Side-chain preferences of an antibody Fv against a bacterial aldolase

A loop lysine, met by both antibody chains at once, marks this site on 2,4-dihydroxyhept-2-ene-1,7-dioic acid aldolase from Alphaproteobacteria. The rest of the site is largely helical and mixes basic side chains with histidines and phenylalanines. Every structure and binding effect described here is computed, not measured.

Target sequence: MQEATTHFATDDGQKYLTQLCKHFAHKIDVEQTGDRAELRFSCGTGYLQATPDGLSIRARSPGEADLDDTKSVIESHLLRFAFREEPGSLHWQAAG

Starting Fv: VH: QVQLVQSGAEVKKPGASVKVSCKASGYTFTFYDINWVRQATGQGLEWMGWMEPKIGVTGYAQKFQGRVTMTRNTSISTAYMELSSLRSEDTAVYYCARMNYGGGDVNDPTLDVWGQGTTVTVSS VL: QSVLTQPPSVSAAPGQKVTISCSGSSSNIGSIGVYWYQQLPGTAPKLLIYSDDKRPSGIPDRFSGSKSGTSATLGITGLQTGDEADYYCGTSEEEDPEVPVFGGGTKLTVL

Numbering runs sequentially along each chain and follows no antibody scheme. The lysine is target Lys27, which initially forms a salt bridge with heavy-chain Asp33 and lies against heavy-chain Trp50 and light-chain Glu98. Each trial modifies the running best, beginning with this Fv.

1. If the binder takes on heavy-chain Ile55→Tyr, Gly104→Ala and Asn107→Pro, its engagement with the target is predicted to suffer. Beforehand, Ile55 rests on target Phe41, Gly104 grazes target Arg80, Phe81 and Phe83, and Asn107 hydrogen-bonds to target Lys22. Proline cannot supply that side-chain bond, but the variant has no reliable pose and no single change can be blamed.

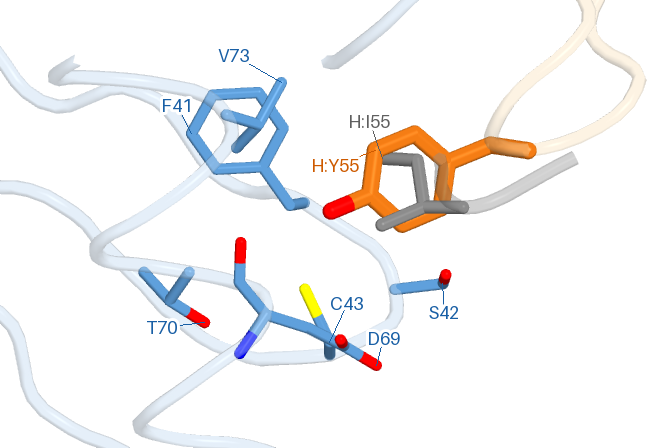
Heavy-chain Ile55→Tyr near target Phe41, Cys43 and Val73, with the old side chain gray, the new one orange and target residues blue. Only one of the repeated predictions is pictured each time, with dashes for its possible hydrogen bonds; the description keeps to bonds found in a majority of the models.

2. The binder with heavy-chain Asp33→Ile, Gly103→Asp and Asn107→Val is expected to bind less avidly than the running best. Hydrocarbon replaces polar partners of target Lys27 and Lys22, while a carboxylate enters where glycine skimmed target Phe81, Phe83 and Arg84. Losing the lysine partners is a plausible cost, although the new contacts are uncertain.

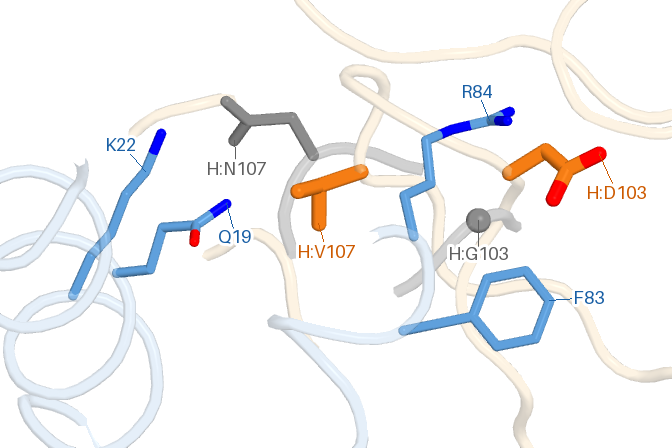
Heavy-chain Gly103→Asp and Asn107→Val, overlaid on the earlier pose, with target Gln19, Lys22, Phe83 and Arg84.

3. In simulations of the complex, the light-chain Glu98→Arg variant binds far less favorably than the running best. This CDR-L3 glutamate lies against target Lys27. The variant cannot be placed with confidence, but repulsion between arginine and lysine is a reasonable inference.

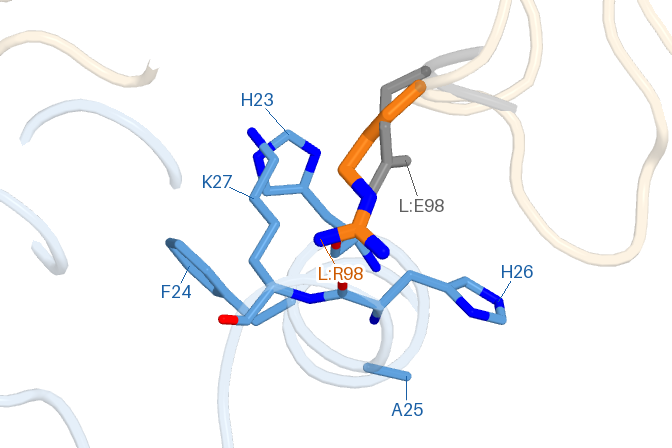
Light-chain Glu98→Arg, overlaid on the earlier pose, with target His23, His26 and Lys27.

4. With heavy-chain Ile55→Leu and Tyr101→Phe, predicted engagement is greatly enhanced. In CDR-H2, Leu55 keeps target Phe41 and adds Val73. In CDR-H3, the ring at 101 moves from target His23 to Arg80 and Phe81, while light-chain Glu98 gains packing and a hydrogen bond with that histidine. Leucine's branching may fit the hydrophobic patch better, though this trial does not separate the changes. Both carry forward.

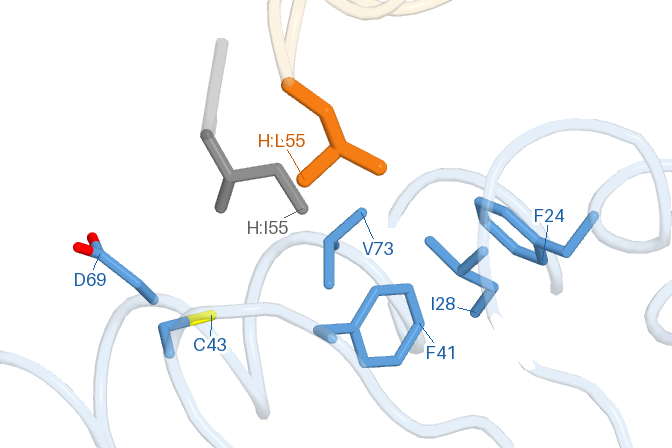
Heavy-chain Ile55→Leu among target Ile28, Phe41, Cys43 and Val73.

5. The binder with heavy-chain Asn107→Trp is expected to bind much less avidly than the running best. A bulky indole replaces the small CDR-H3 amide that hydrogen-bonds to target Lys22. No dependable pose emerges, so crowding and the lost bond are only likely explanations.

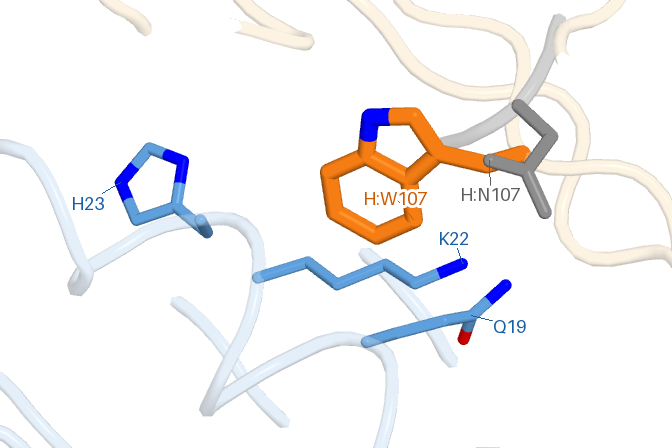
Heavy-chain Asn107→Trp beside target Gln19, Lys22 and His23.

6. In the modelled complex, the light-chain Asp96→Asn variant binds more favorably than the running best. Both side chains lean on target His26, so the contacts do not explain the gain. The change removes a charge while preserving shape, and it is kept.

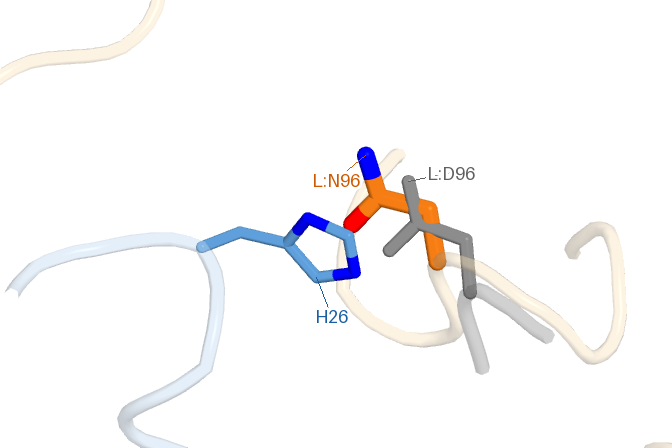
Light-chain Asp96→Asn beside target His26.

7. If the binder takes on heavy-chain Phe101→Tyr, its engagement is predicted to be severely impaired. Tyrosine retains target Arg80 and Phe81 and reaches His23, but light-chain Glu98 loses its hold on that histidine and its salt bridge to target Lys27. The hydroxyl and the glutamate may compete for space around the histidine. Phenylalanine stays.

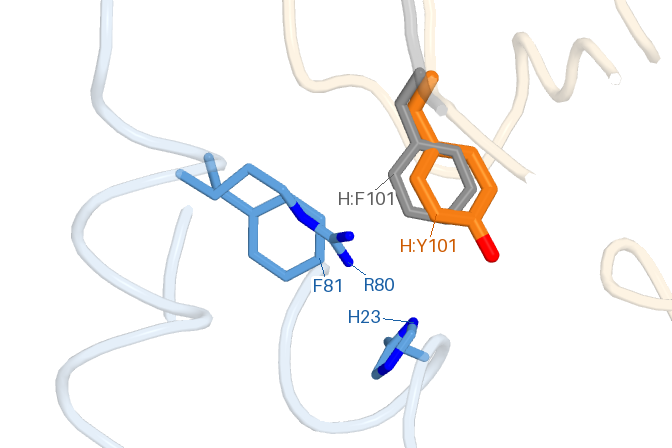
Heavy-chain Phe101→Tyr with target His23, Arg80 and Phe81.

8. The binder with heavy-chain Val57→Leu and Phe101→Tyr plus light-chain Glu98→Leu is expected to bind more avidly than the running best. Tyr101 now hydrogen-bonds to target His23 while contacting Arg80 and Phe81. Light-chain Leu98 gives up glutamate's polar bonds and lies along target Lys27. Heavy-chain Leu57 only brushes that lysine, which valine had packed against, and heavy-chain Glu52 loses contact with it. Heavy-chain Leu55 adds target Cys43. The contrast with trial 7 suggests that tyrosine works once glutamate stops competing for the histidine, although no change is isolated. All three carry forward.

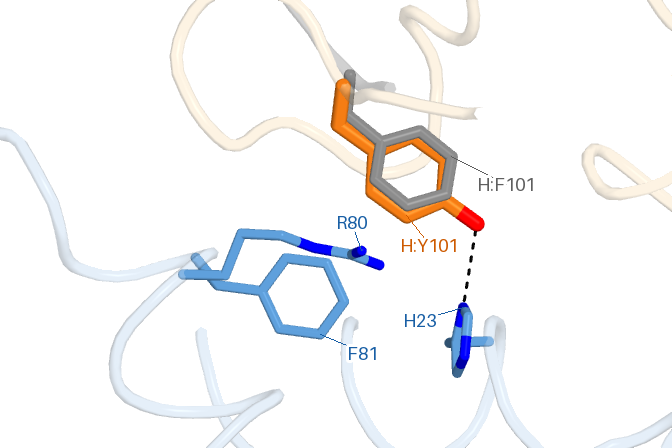
Heavy-chain Phe101→Tyr amid target His23, Arg80 and Phe81.

9. In simulations, the variant combining heavy-chain Leu55→Trp with light-chain Pro97→Asp and Leu98→Thr binds far less favorably than the running best. Three nonpolar contacts are altered together: Leu55 with target Phe41, Cys43 and Val73, Pro97 with target Lys22, and Leu98 with target Lys27. Tryptophan may be too large and the others too polar, but there is no trustworthy pose to check.

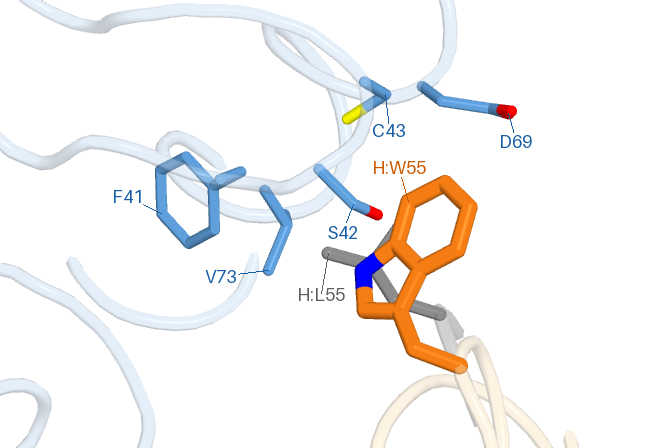
Heavy-chain Leu55→Trp near target Phe41, Cys43 and Val73.

10. With heavy-chain Tyr32→Ile and Leu55→Phe, predicted engagement is impaired. Ile32 in CDR-H1 scarcely reaches target Arg80, where the tyrosine rested, while Phe55 keeps leucine's partners. Some packing is gained elsewhere, but the backbone of heavy-chain Val106 loses a hydrogen bond to target Gln19. Either the missing ring at 32 or the added bulk at 55 could be responsible.

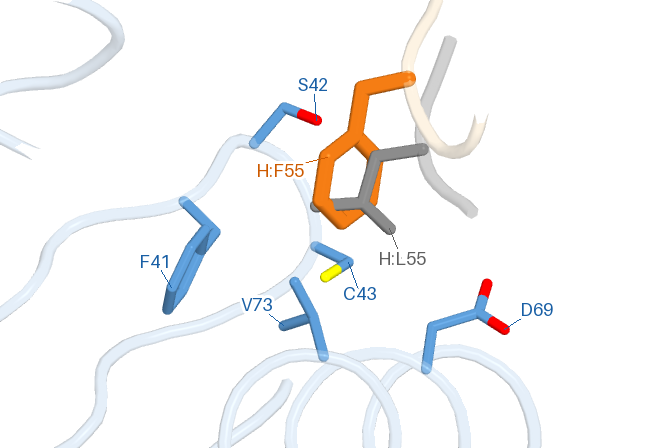
Heavy-chain Leu55→Phe near target Phe41, Cys43 and Val73.

11. The binder with heavy-chain Gly102→Leu is expected to bind more avidly than the running best. Glycine has no consistent partner, whereas leucine lightly touches target Phe83, and heavy-chain Val106 gains contact with target Phe81. So little direct contact suggests that some benefit comes from shaping CDR-H3. The change is kept.

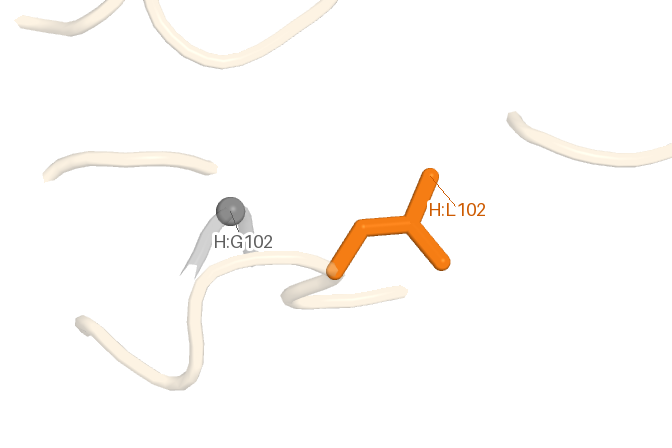
Heavy-chain Gly102→Leu, with no target residue near enough to be drawn.

12. In the modelled complex, the heavy-chain Tyr101→Ile variant binds far less favorably than the running best. Isoleucine keeps target Phe81 but loses Arg80 and His23, hydrogen bond included. The salt bridge from heavy-chain Lys54 to target Asp69 also disappears, as does the bond to target Gln19. A short, branched side chain apparently cannot span what the ring does.

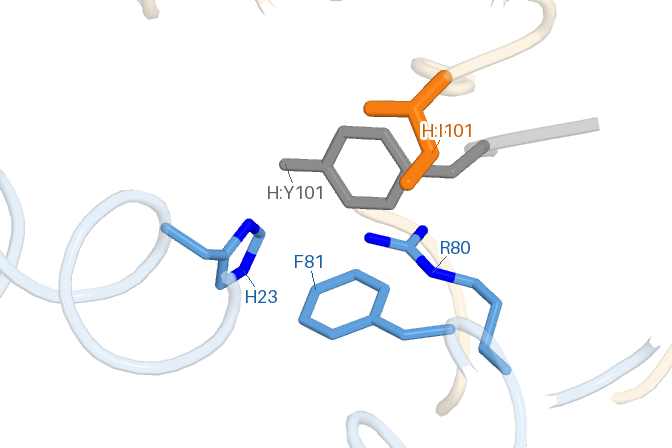
Heavy-chain Tyr101→Ile with target His23, Arg80 and Phe81.

13. If the binder takes on light-chain Leu98→Asp, its engagement is predicted to weaken sharply. Packing against target Lys27 gives way to a salt bridge, and heavy-chain Val106 loses its bond to target Gln19. The new ion pair may not repay the cost of stripping water from a carboxylate and giving up leucine's nonpolar surface.

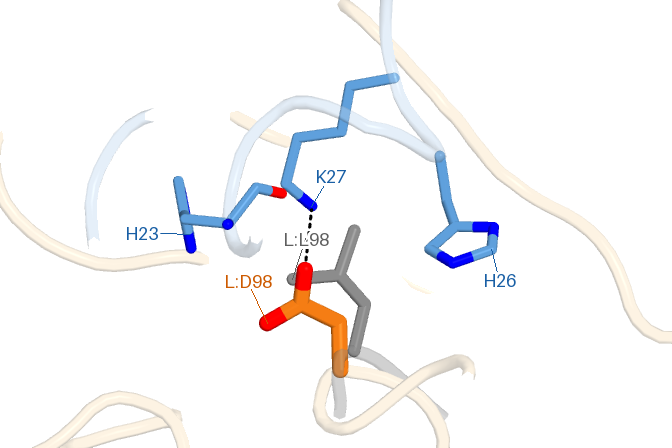
Light-chain Leu98→Asp beside target His23, His26 and Lys27.

14. The binder with heavy-chain Tyr32→Phe and Leu57→Phe plus light-chain Leu98→Gln is expected to bind much less avidly than the running best. Phe32 retains target Arg80, and Phe57 settles against target Ile28 and Phe41. Light-chain Gln98 leaves target Lys27 for His23, and the bond to target Gln19 is again lost. A cost from replacing Leu98 would agree with trial 13, but the other changes may contribute.

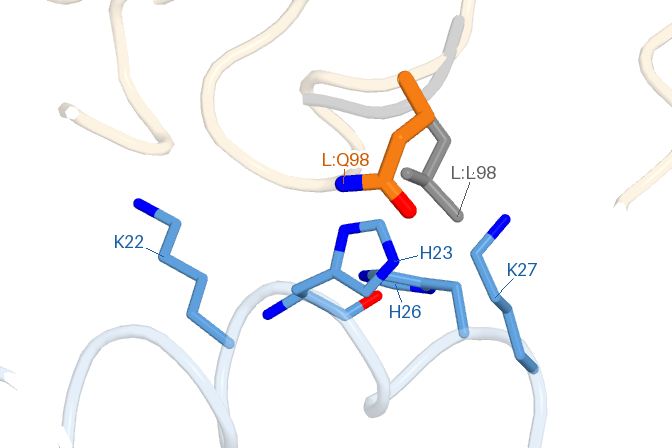
Light-chain Leu98→Gln among target Lys22, His23, His26 and Lys27.

15. In simulations, the heavy-chain Phe31→Lys variant binds about as favorably as the running best. Either residue touches target Ser76 and makes a backbone hydrogen bond to target Arg80. That bond needs no particular side chain, which may explain the tolerance. Phenylalanine is retained.

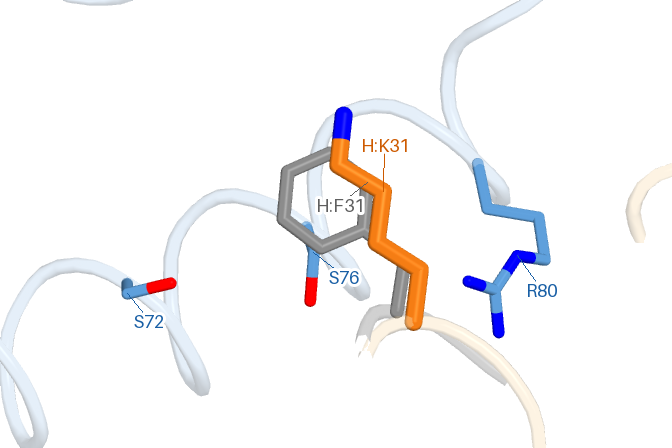
Heavy-chain Phe31→Lys beside target Ser72, Ser76 and Arg80.

16. With heavy-chain Lys54→His, predicted engagement is impaired. Histidine contacts target Asp69 and Val73, but replaces lysine's salt bridge to the aspartate with a hydrogen bond to its backbone. A mostly neutral ring is probably a poorer partner for this acid, and lysine stays.

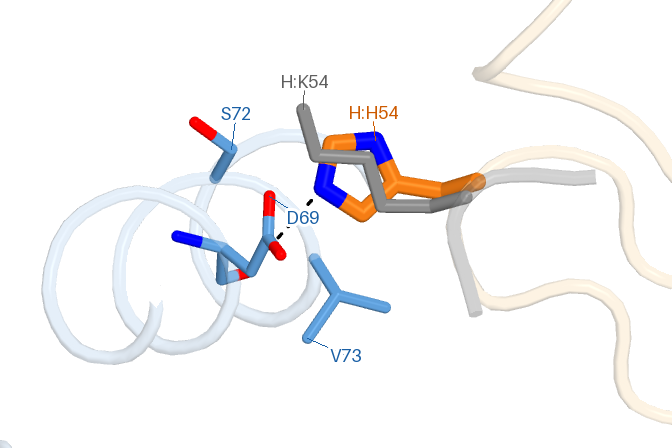
Heavy-chain Lys54→His beside target Asp69, Ser72 and Val73.

The best design overall comes from trial 11. It differs from the start by heavy-chain Ile55→Leu, Val57→Leu and Gly102→Leu and light-chain Asp96→Asn and Glu98→Leu. Its predicted binding is far better, and its interface is modelled with confidence.

Final Fv: VH: QVQLVQSGAEVKKPGASVKVSCKASGYTFTFYDINWVRQATGQGLEWMGWMEPKLGLTGYAQKFQGRVTMTRNTSISTAYMELSSLRSEDTAVYYCARMNYLGGDVNDPTLDVWGQGTTVTVSS VL: QSVLTQPPSVSAAPGQKVTISCSGSSSNIGSIGVYWYQQLPGTAPKLLIYSDDKRPSGIPDRFSGSKSGTSATLGITGLQTGDEADYYCGTSEEENPLVPVFGGGTKLTVL

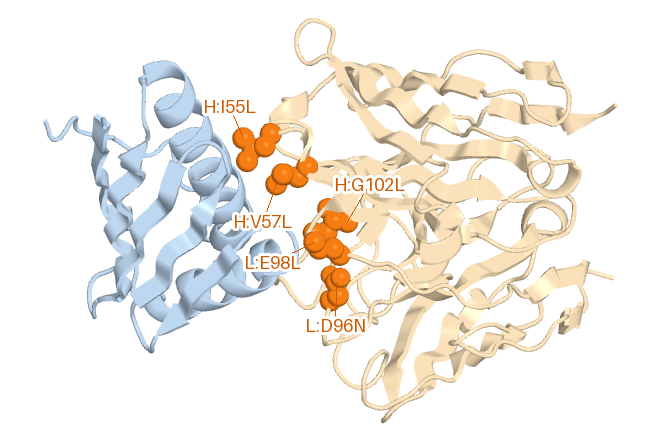
The whole final complex, with the target pale blue, the binder pale orange and side chains that differ from the start as orange spheres.

The predictions favor a binder that meets this target's lysines with both polar and nonpolar partners. Target Lys27 takes a salt bridge from heavy-chain Asp33 and packing from heavy-chain Trp50 and light-chain Leu98. Target Lys22 takes a hydrogen bond from heavy-chain Asn107 and packing from heavy-chain Val106 and light-chain Pro97. Heavy-chain 101 calls for an aromatic ring against target Arg80 and Phe81, apparently matched to light-chain 98: phenylalanine with glutamate or, in the best design, tyrosine with leucine.

They also favor heavy-chain Lys54 opposite target Asp69, heavy-chain Leu102 near target Phe83 and neutral light-chain Asn96 on target His26. Leucine at heavy-chain 55 seems to suit the patch around target Phe41, although that evidence comes only from combined changes. Heavy-chain 31 accepts lysine as readily as phenylalanine. The predictions disfavor arginine or aspartate at light-chain 98, removing the ring at heavy-chain 101, bulk at heavy-chain 107 and, less certainly, aromatics at heavy-chain 55.